# Designing a nanobody against a Mucilaginibacter DUF2442 protein

Target, the DUF2442 domain-containing protein from Mucilaginibacter (possibly a single domain of it): MESETPSFRFALEYAGESVNCEVVMKSACYDILFDDRWMASIEHTDDFTWIQASGVILPESIIDEIGLRVESEYK

Starting nanobody, numbered sequentially along the chain: QVQLQESGGGLVQAGGSLRLSCKASGIALSSLMTTWYRQAPGKERELVALIFASGFPGTVDSVKGRFTISRDNVQNTVYLEMNNLKPEDTAVYYCNAYDPSTKRDYWGQGTQVTVSS

However plausible they look, all structures and binding effects here are predictions, not measurements.

## CDR1 and CDR3 around target Arg37

What happens when the starting nanobody takes Met33Trp in CDR1 and Asp105Glu in CDR3? The pair is predicted to be helpful, and this mutant becomes the parent, the best design so far, on which new mutations are made. Met33 touches only target Arg37, whereas the broad tryptophan ring also covers Val19, Phe34 and Asp35. Glu105 keeps the salt bridge to Arg37. The wider coverage is a plausible cause, but neither mutation is tested alone.

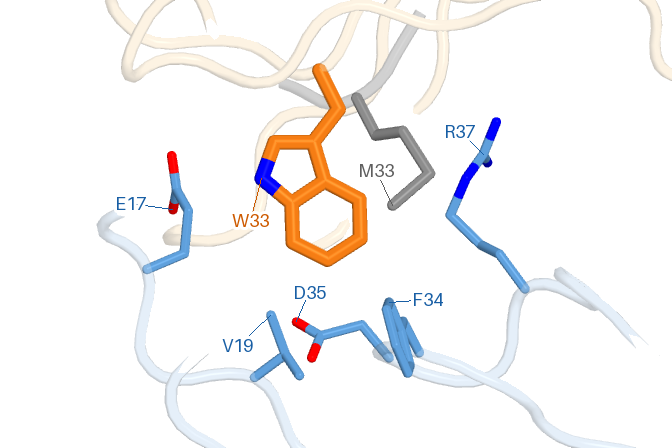
Met33Trp near target Glu17, Val19, Phe34, Asp35 and Arg37, with the old side chain gray, the new one orange and the target's residues blue. The close-ups each come from a single predicted structure, whose polar contacts are dashed; the text counts only contacts that most of the models share.

## CDR2 and CDR3 beside the target's loops

How does Phe56Val in CDR2 fare? The modelled interaction gets stronger, and the mutation is carried forward. Phenylalanine rests against target Tyr14 and Ala15, while the smaller valine reaches only Ala15. Meanwhile, binder Pro100 meets target Asp35 and binder Lys103 pairs with target Asp36. The local contacts do not explain the gain, though a compact side chain may let the other loops settle better.

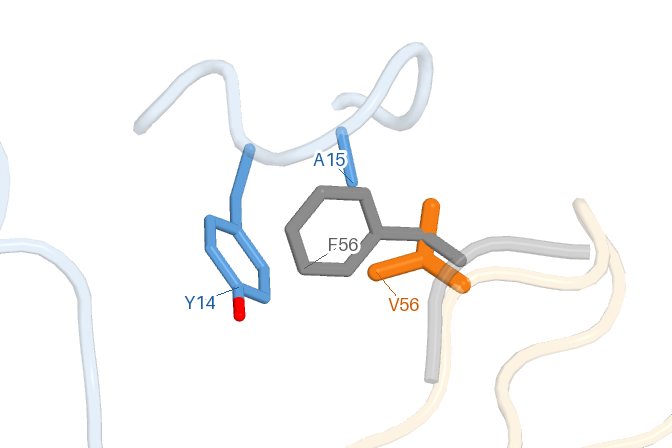
Phe56Val beside target Tyr14 and Ala15.

What about Val56Ile together with Tyr98Asp and Glu105His in CDR3? The combination is predicted to be very harmful and is dropped. No reliable binding arrangement emerges, so there are no new contacts to read. In the parent, Tyr98 hydrogen-bonds to the backbone of target Asp35 and lies against Arg37, which also pairs with binder Glu105. Disturbing both partners of Arg37 may be costly, but the three effects cannot be separated.

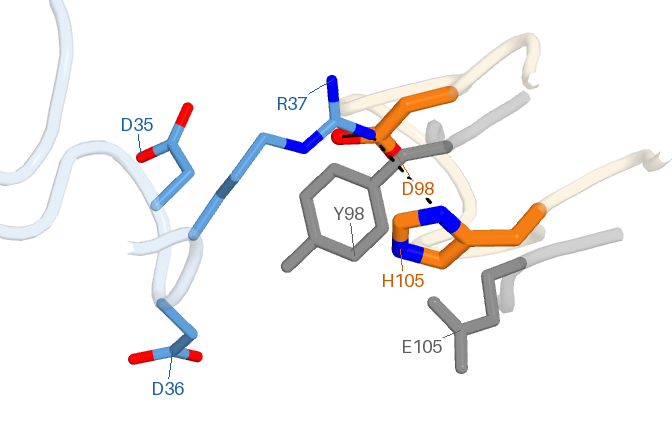
Tyr98Asp and Glu105His with target Asp35, Asp36 and Arg37.

What does Phe52His do in CDR2? Predicted affinity falls sharply, so the parent stays. Phenylalanine contacts target Tyr14 and Phe34, but the smaller, more polar histidine keeps only Tyr14. The whole nanobody shifts, and its Trp33 loses contact with target Glu17 and Asp35. In this parent, the phenyl ring seems to help hold the binder in position.

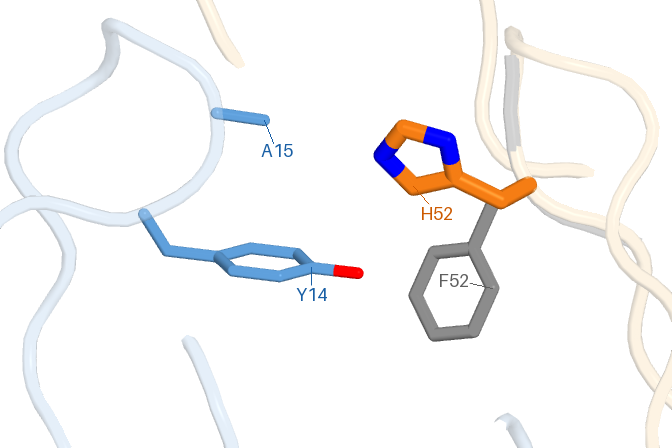
Phe52His near target Tyr14 and Ala15, with the old binder laid onto the new pose.

Where do Val56Tyr, Thr59Asn and Tyr98Asn lead when combined? They bring a large predicted loss and are discarded. The mutant cannot be placed on the target with confidence. The mutations touch three separate contacts: binder Val56 with target Ala15, the main-chain hydrogen bond from Thr59 to target Ile57, and the hold of Tyr98 on target Asp35 and Arg37. Which matters most is unclear.

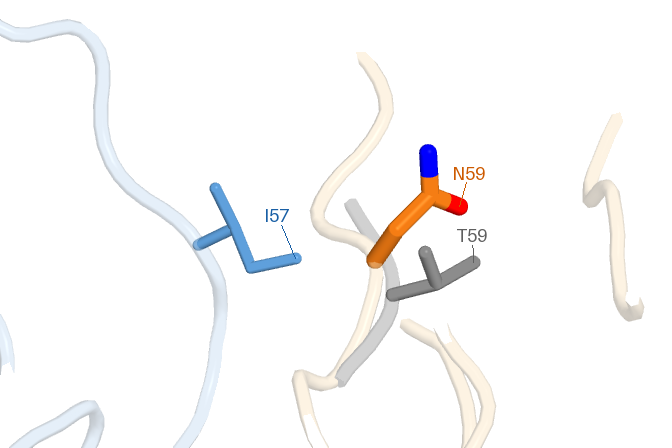
Thr59Asn beside target Ile57.

How does Tyr98Glu behave on its own? It is predicted to be strongly deleterious and is not kept. Glutamate gains a salt bridge to target Arg37 but loses the hydrogen bond to the Asp35 backbone, and binder Trp33 no longer touches Arg37. The new charge also lies near target Asp35 and Asp36. A salt bridge apparently cannot replace the tyrosine's shape and hydrogen bonding.

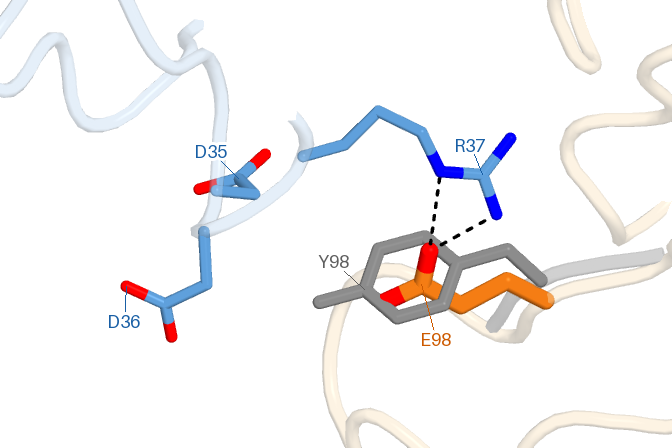
Tyr98Glu among target Asp35, Asp36 and Arg37.

What is the effect of Phe52Ile? The modelled interaction gets weaker, and the parent is retained. Isoleucine still touches target Tyr14, but exchanges Phe34 for Glu17, and binder Trp33 loses its packing against target Asp35 and Arg37. Hydrophobic character alone seems insufficient here, perhaps because a branched chain supports the tryptophan less well than a flat ring does.

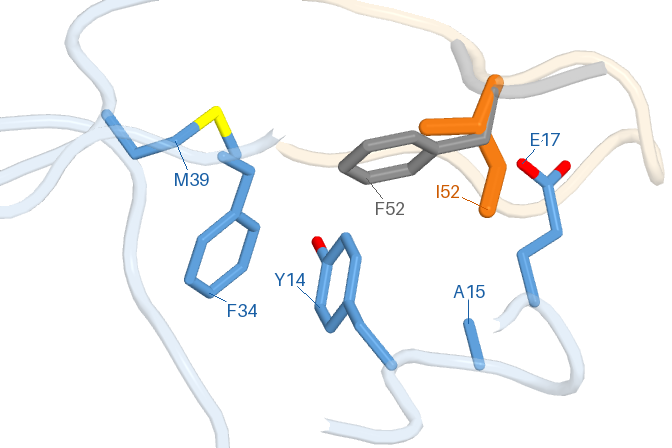
Phe52Ile with target Tyr14, Ala15, Glu17, Phe34 and Met39.

## CDR3 positions 100 and 101

What follows from Pro100Lys? Predicted affinity rises, making this mutant the new parent. Proline simply rests against target Asp35. Lysine keeps that contact, forms salt bridges with both Glu17 and Asp35, and hydrogen-bonds to the backbone of target Ser18. In this pose, a long, flexible, positive side chain appears well suited to the space between two acids.

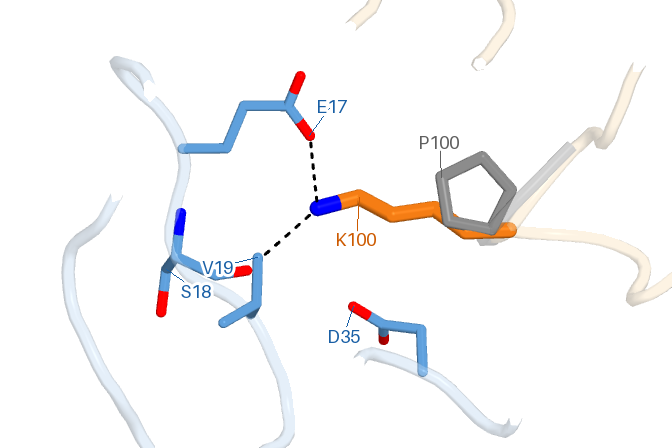
Pro100Lys with target Glu17, Ser18, Val19 and Asp35.

And Ser101Ala, one residue along? It is predicted to be neutral, so the parent keeps its serine. Neither side chain makes a lasting contact with the target, which probably explains why removing the hydroxyl matters so little.

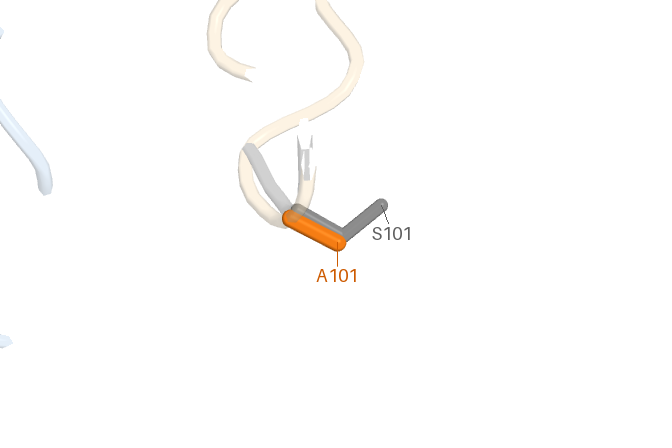
Ser101Ala, with no target residue close enough to be drawn.

## The backbone at target Ile57

How does the binder respond to Thr59Ser in CDR2? The mutation is predicted to be harmless, but offers no advantage and is not adopted. Both residues make the same hydrogen bond to target Ile57, main chain to main chain. That bond does not involve the side chain, so threonine's methyl group seems dispensable.

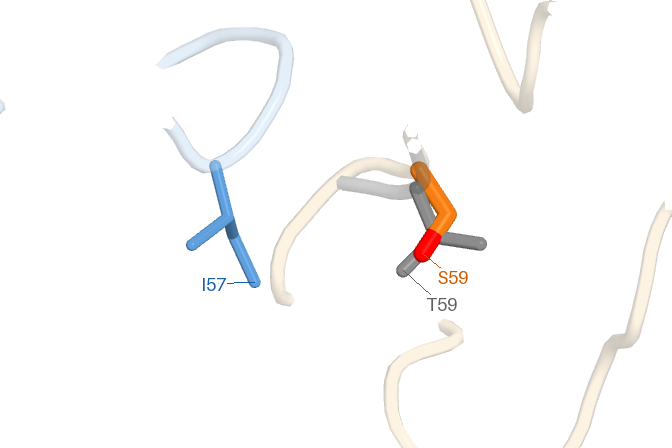
Thr59Ser beside target Ile57.

## The surface from target Glu17 to Arg37

What comes of Tyr98Arg? The modelled interaction gets much weaker, and Tyr98 stays. Arginine preserves the hydrogen bond to the backbone of target Asp35, but puts a positive charge close to target Arg37. Binder Trp33 also loses contact with target Arg37 and Met39. Repulsion may contribute, but since glutamate also does badly, loss of the tyrosine ring is the more general explanation.

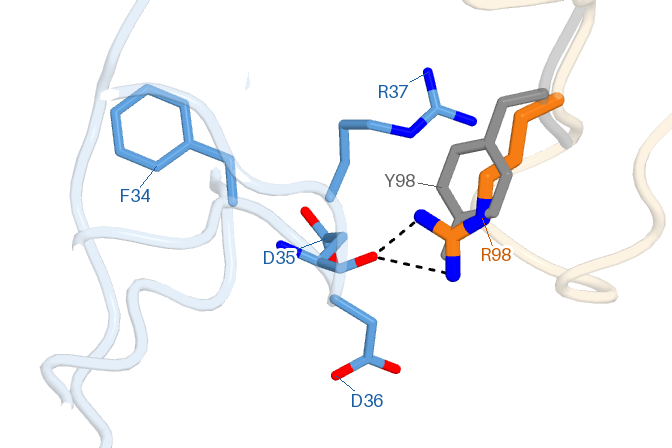
Tyr98Arg with target Phe34, Asp35, Asp36 and Arg37.

How do Trp33Ser and Tyr98His fare together? The result is a steep predicted loss, and both are dropped. In the parent, Trp33 hydrogen-bonds to target Glu17 and spreads over Val19, Phe34, Asp35, Arg37 and Met39. Serine offers just a hydrogen bond to Arg37. His98 lies against Asp35 and Arg37 but lacks tyrosine's bond to the backbone. Either the lost packing or the lost hydrogen bonds could be responsible.

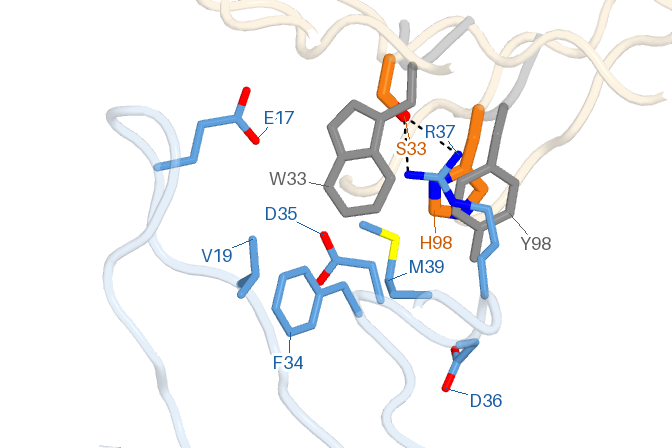
Trp33Ser and Tyr98His with target Glu17, Val19, Phe34, Asp35, Asp36, Arg37 and Met39.

What do Ala53Ser in CDR2, Lys100Leu and Glu105Asp do as a set? Predicted affinity drops a long way, leaving the parent in place. Ser53 still hydrogen-bonds to target Glu17, and Asp105 still pairs with Arg37. Leu100 touches target Asp35, but has neither of lysine's salt bridges nor its bond to Ser18. That is the most visible change, though this mutant cannot show its share of the loss.

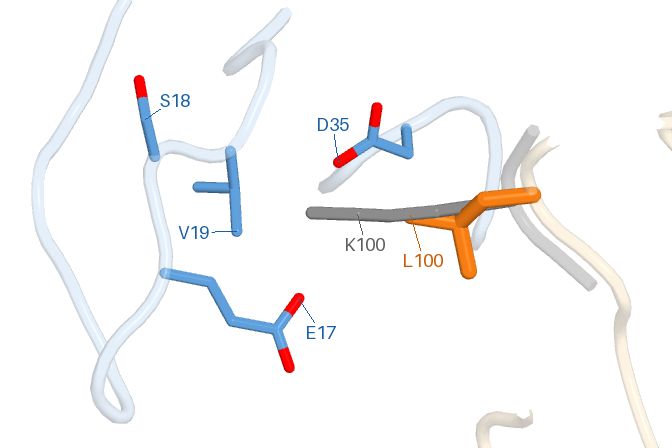
Lys100Leu, one of this mutant's mutations, with target Glu17, Ser18, Val19 and Asp35.

What does Lys100Leu do alone? It is predicted to be harmful, though less so than the triple mutant, and is not kept. Again, only the packing against target Asp35 survives. Lysine's polar links to Glu17, Ser18 and Asp35 therefore seem valuable in this parent, while the other two mutations probably add to the triple mutant's loss.

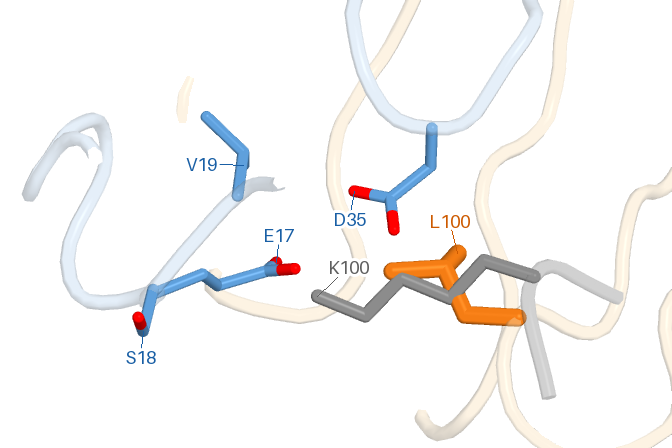
Lys100Leu as a single mutation, with target Glu17, Ser18, Val19 and Asp35.

What if aromatic residues are exchanged for others, through Trp33Tyr, Phe52Tyr and Tyr98Phe? The set is predicted to be highly deleterious and is discarded. Tyr33 contacts only target Asp35, a fraction of the tryptophan's footprint. Tyr52 keeps target Tyr14 and Ala15 but loses Phe34. Phe98, with no hydroxyl, loses the hydrogen bond to the Asp35 backbone. No single mutation can be blamed, but together they suggest that these rings are not freely interchangeable.

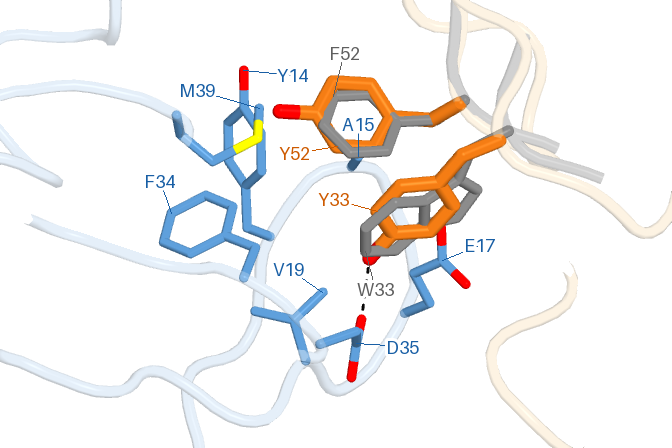
Trp33Tyr and Phe52Tyr with target Tyr14, Ala15, Glu17, Val19, Phe34, Asp35 and Met39.

How does Ala53Ser fare by itself? Predicted affinity hardly moves, and alanine stays. Alanine hydrogen-bonds to target Glu17 through its backbone, and serine also bonds to Glu17, so little is gained or lost. This hints that Glu105Asp, or the combination itself, deepens the loss seen when Ala53Ser accompanies Lys100Leu.

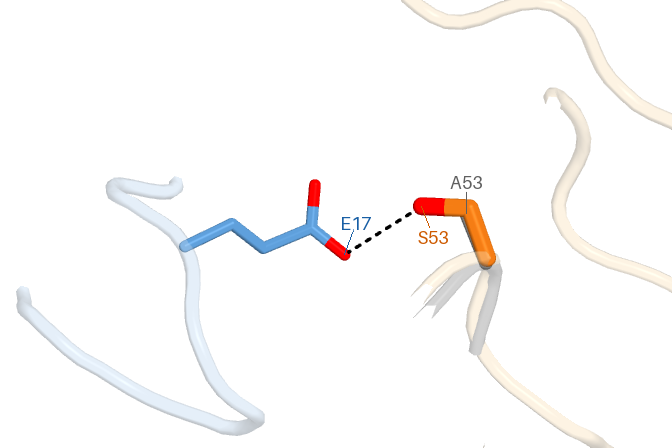
Ala53Ser beside target Glu17.

What results from Trp33Leu, Tyr98Arg and Lys100Leu together? The modelled interaction becomes far weaker, and the parent is unchanged. No dependable model of the complex is obtained. All three original residues contact target Asp35, and Tyr98Arg and Lys100Leu are each predicted to be harmful alone, so the separate effect of Leu33 remains unknown.

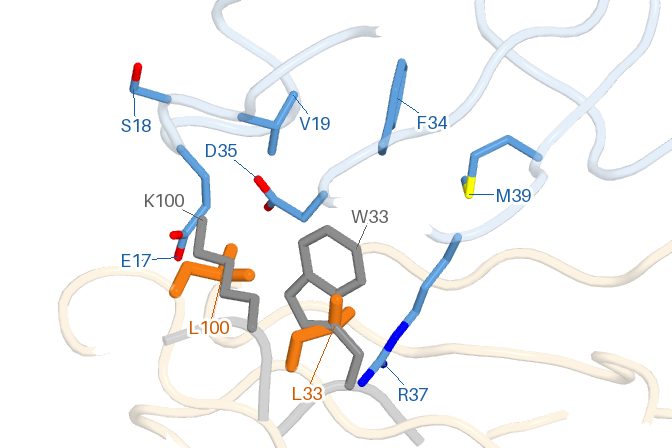
Trp33Leu and Lys100Leu with target Glu17, Ser18, Val19, Phe34, Asp35, Arg37 and Met39.

## CDR2 from target Tyr14 to Ile57

What happens with Phe52His, Ala53Pro and Gly58Ser combined? They are predicted to be beneficial, and all three pass into the new parent. His52 touches target Tyr14, Ala15 and Glu17, giving up Phe34. Pro53 loses alanine's backbone bond to Glu17. Gly58 only grazes target Val56, whereas Ser58 sits against it and hydrogen-bonds to the Ile57 backbone. Binder Trp33 moves its contacts from target Glu17 and Val19 to Tyr14, and now hydrogen-bonds to Asp35.

Phe52His alone gives a large predicted loss in an earlier parent, so its effect appears to depend on its surroundings. Proline may stiffen the loop and serine may anchor it, but neither is tested separately.

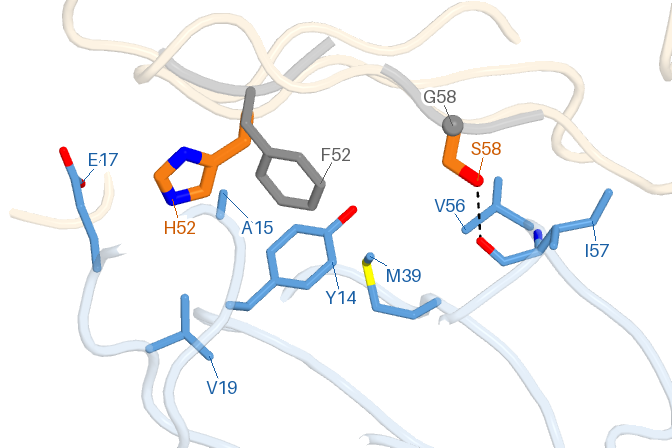
Phe52His and Gly58Ser with target Tyr14, Ala15, Glu17, Val19, Met39, Val56 and Ile57.

## CDR3 at target Asp35

What does Lys100Leu do in this parent? It is predicted to be neutral, and lysine is retained. Here Lys100 pairs only with target Asp35, no longer reaching Glu17 or Ser18. Leucine gives up that salt bridge but keeps the packing, while binder Asn96 gains a hydrogen bond to target Arg37. Lysine probably has less to lose now, which would explain why the same mutation has different outcomes in different parents.

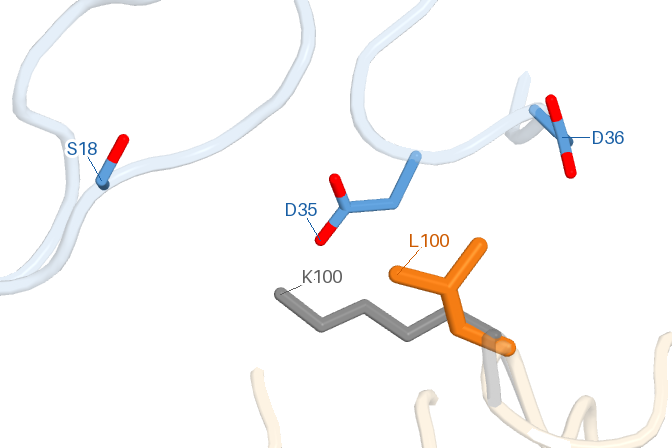
Lys100Leu with target Ser18, Asp35 and Asp36.

## The whole interface

The best design overall carries Met33Trp, Phe52His, Ala53Pro, Phe56Val, Gly58Ser, Pro100Lys and Asp105Glu. Its interface is modelled with confidence, and its predicted binding is much stronger than that of the starting nanobody.

Its sequence: QVQLQESGGGLVQAGGSLRLSCKASGIALSSLWTTWYRQAPGKERELVALIHPSGVPSTVDSVKGRFTISRDNVQNTVYLEMNNLKPEDTAVYYCNAYDKSTKREYWGQGTQVTVSS

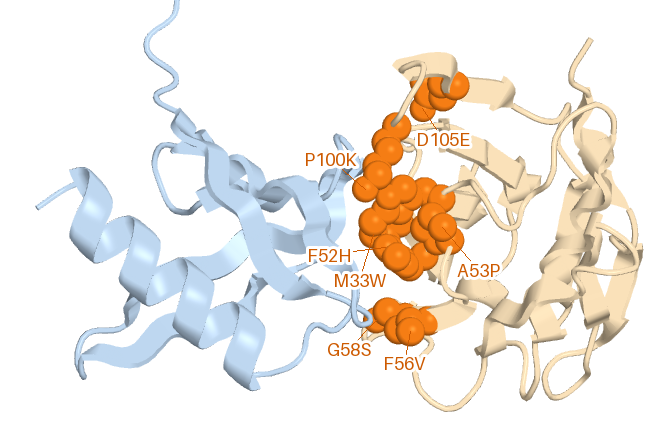
The whole final complex, with the target pale blue, the binder pale orange and the side chains that differ from the start as orange spheres.

The predictions favor two large aromatic residues on the binder. Trp33 covers target Tyr14, Phe34, Asp35, Arg37 and Met39, while Tyr98 lies against Arg37 and hydrogen-bonds to the Asp35–Asp36 loop. Every mutant that replaces either shows a large predicted loss, although only position 98 is tested alone.

Around them, the models favor complementary charges: binder Lys100 at target Asp35, Lys103 at Asp36 and Glu105 at Arg37. The charge at position 100 seems to matter most when it also reaches Glu17.

In CDR2, they favor a compact valine at position 56 against target Ala15, and a ring at 52 against Tyr14, either phenylalanine or histidine accompanied by Pro53 and Ser58. Binder residues 58 and 59 bond to the backbone of target Ile57, and the hydrophobic Leu47, Leu50 and Val60 surround target Val56, though these three are never varied. Positions 59 and 101 tolerate the small changes tried.

The predictions argue against a charge of either sign at position 98, smaller side chains at 33, and isoleucine or an unaccompanied histidine at 52.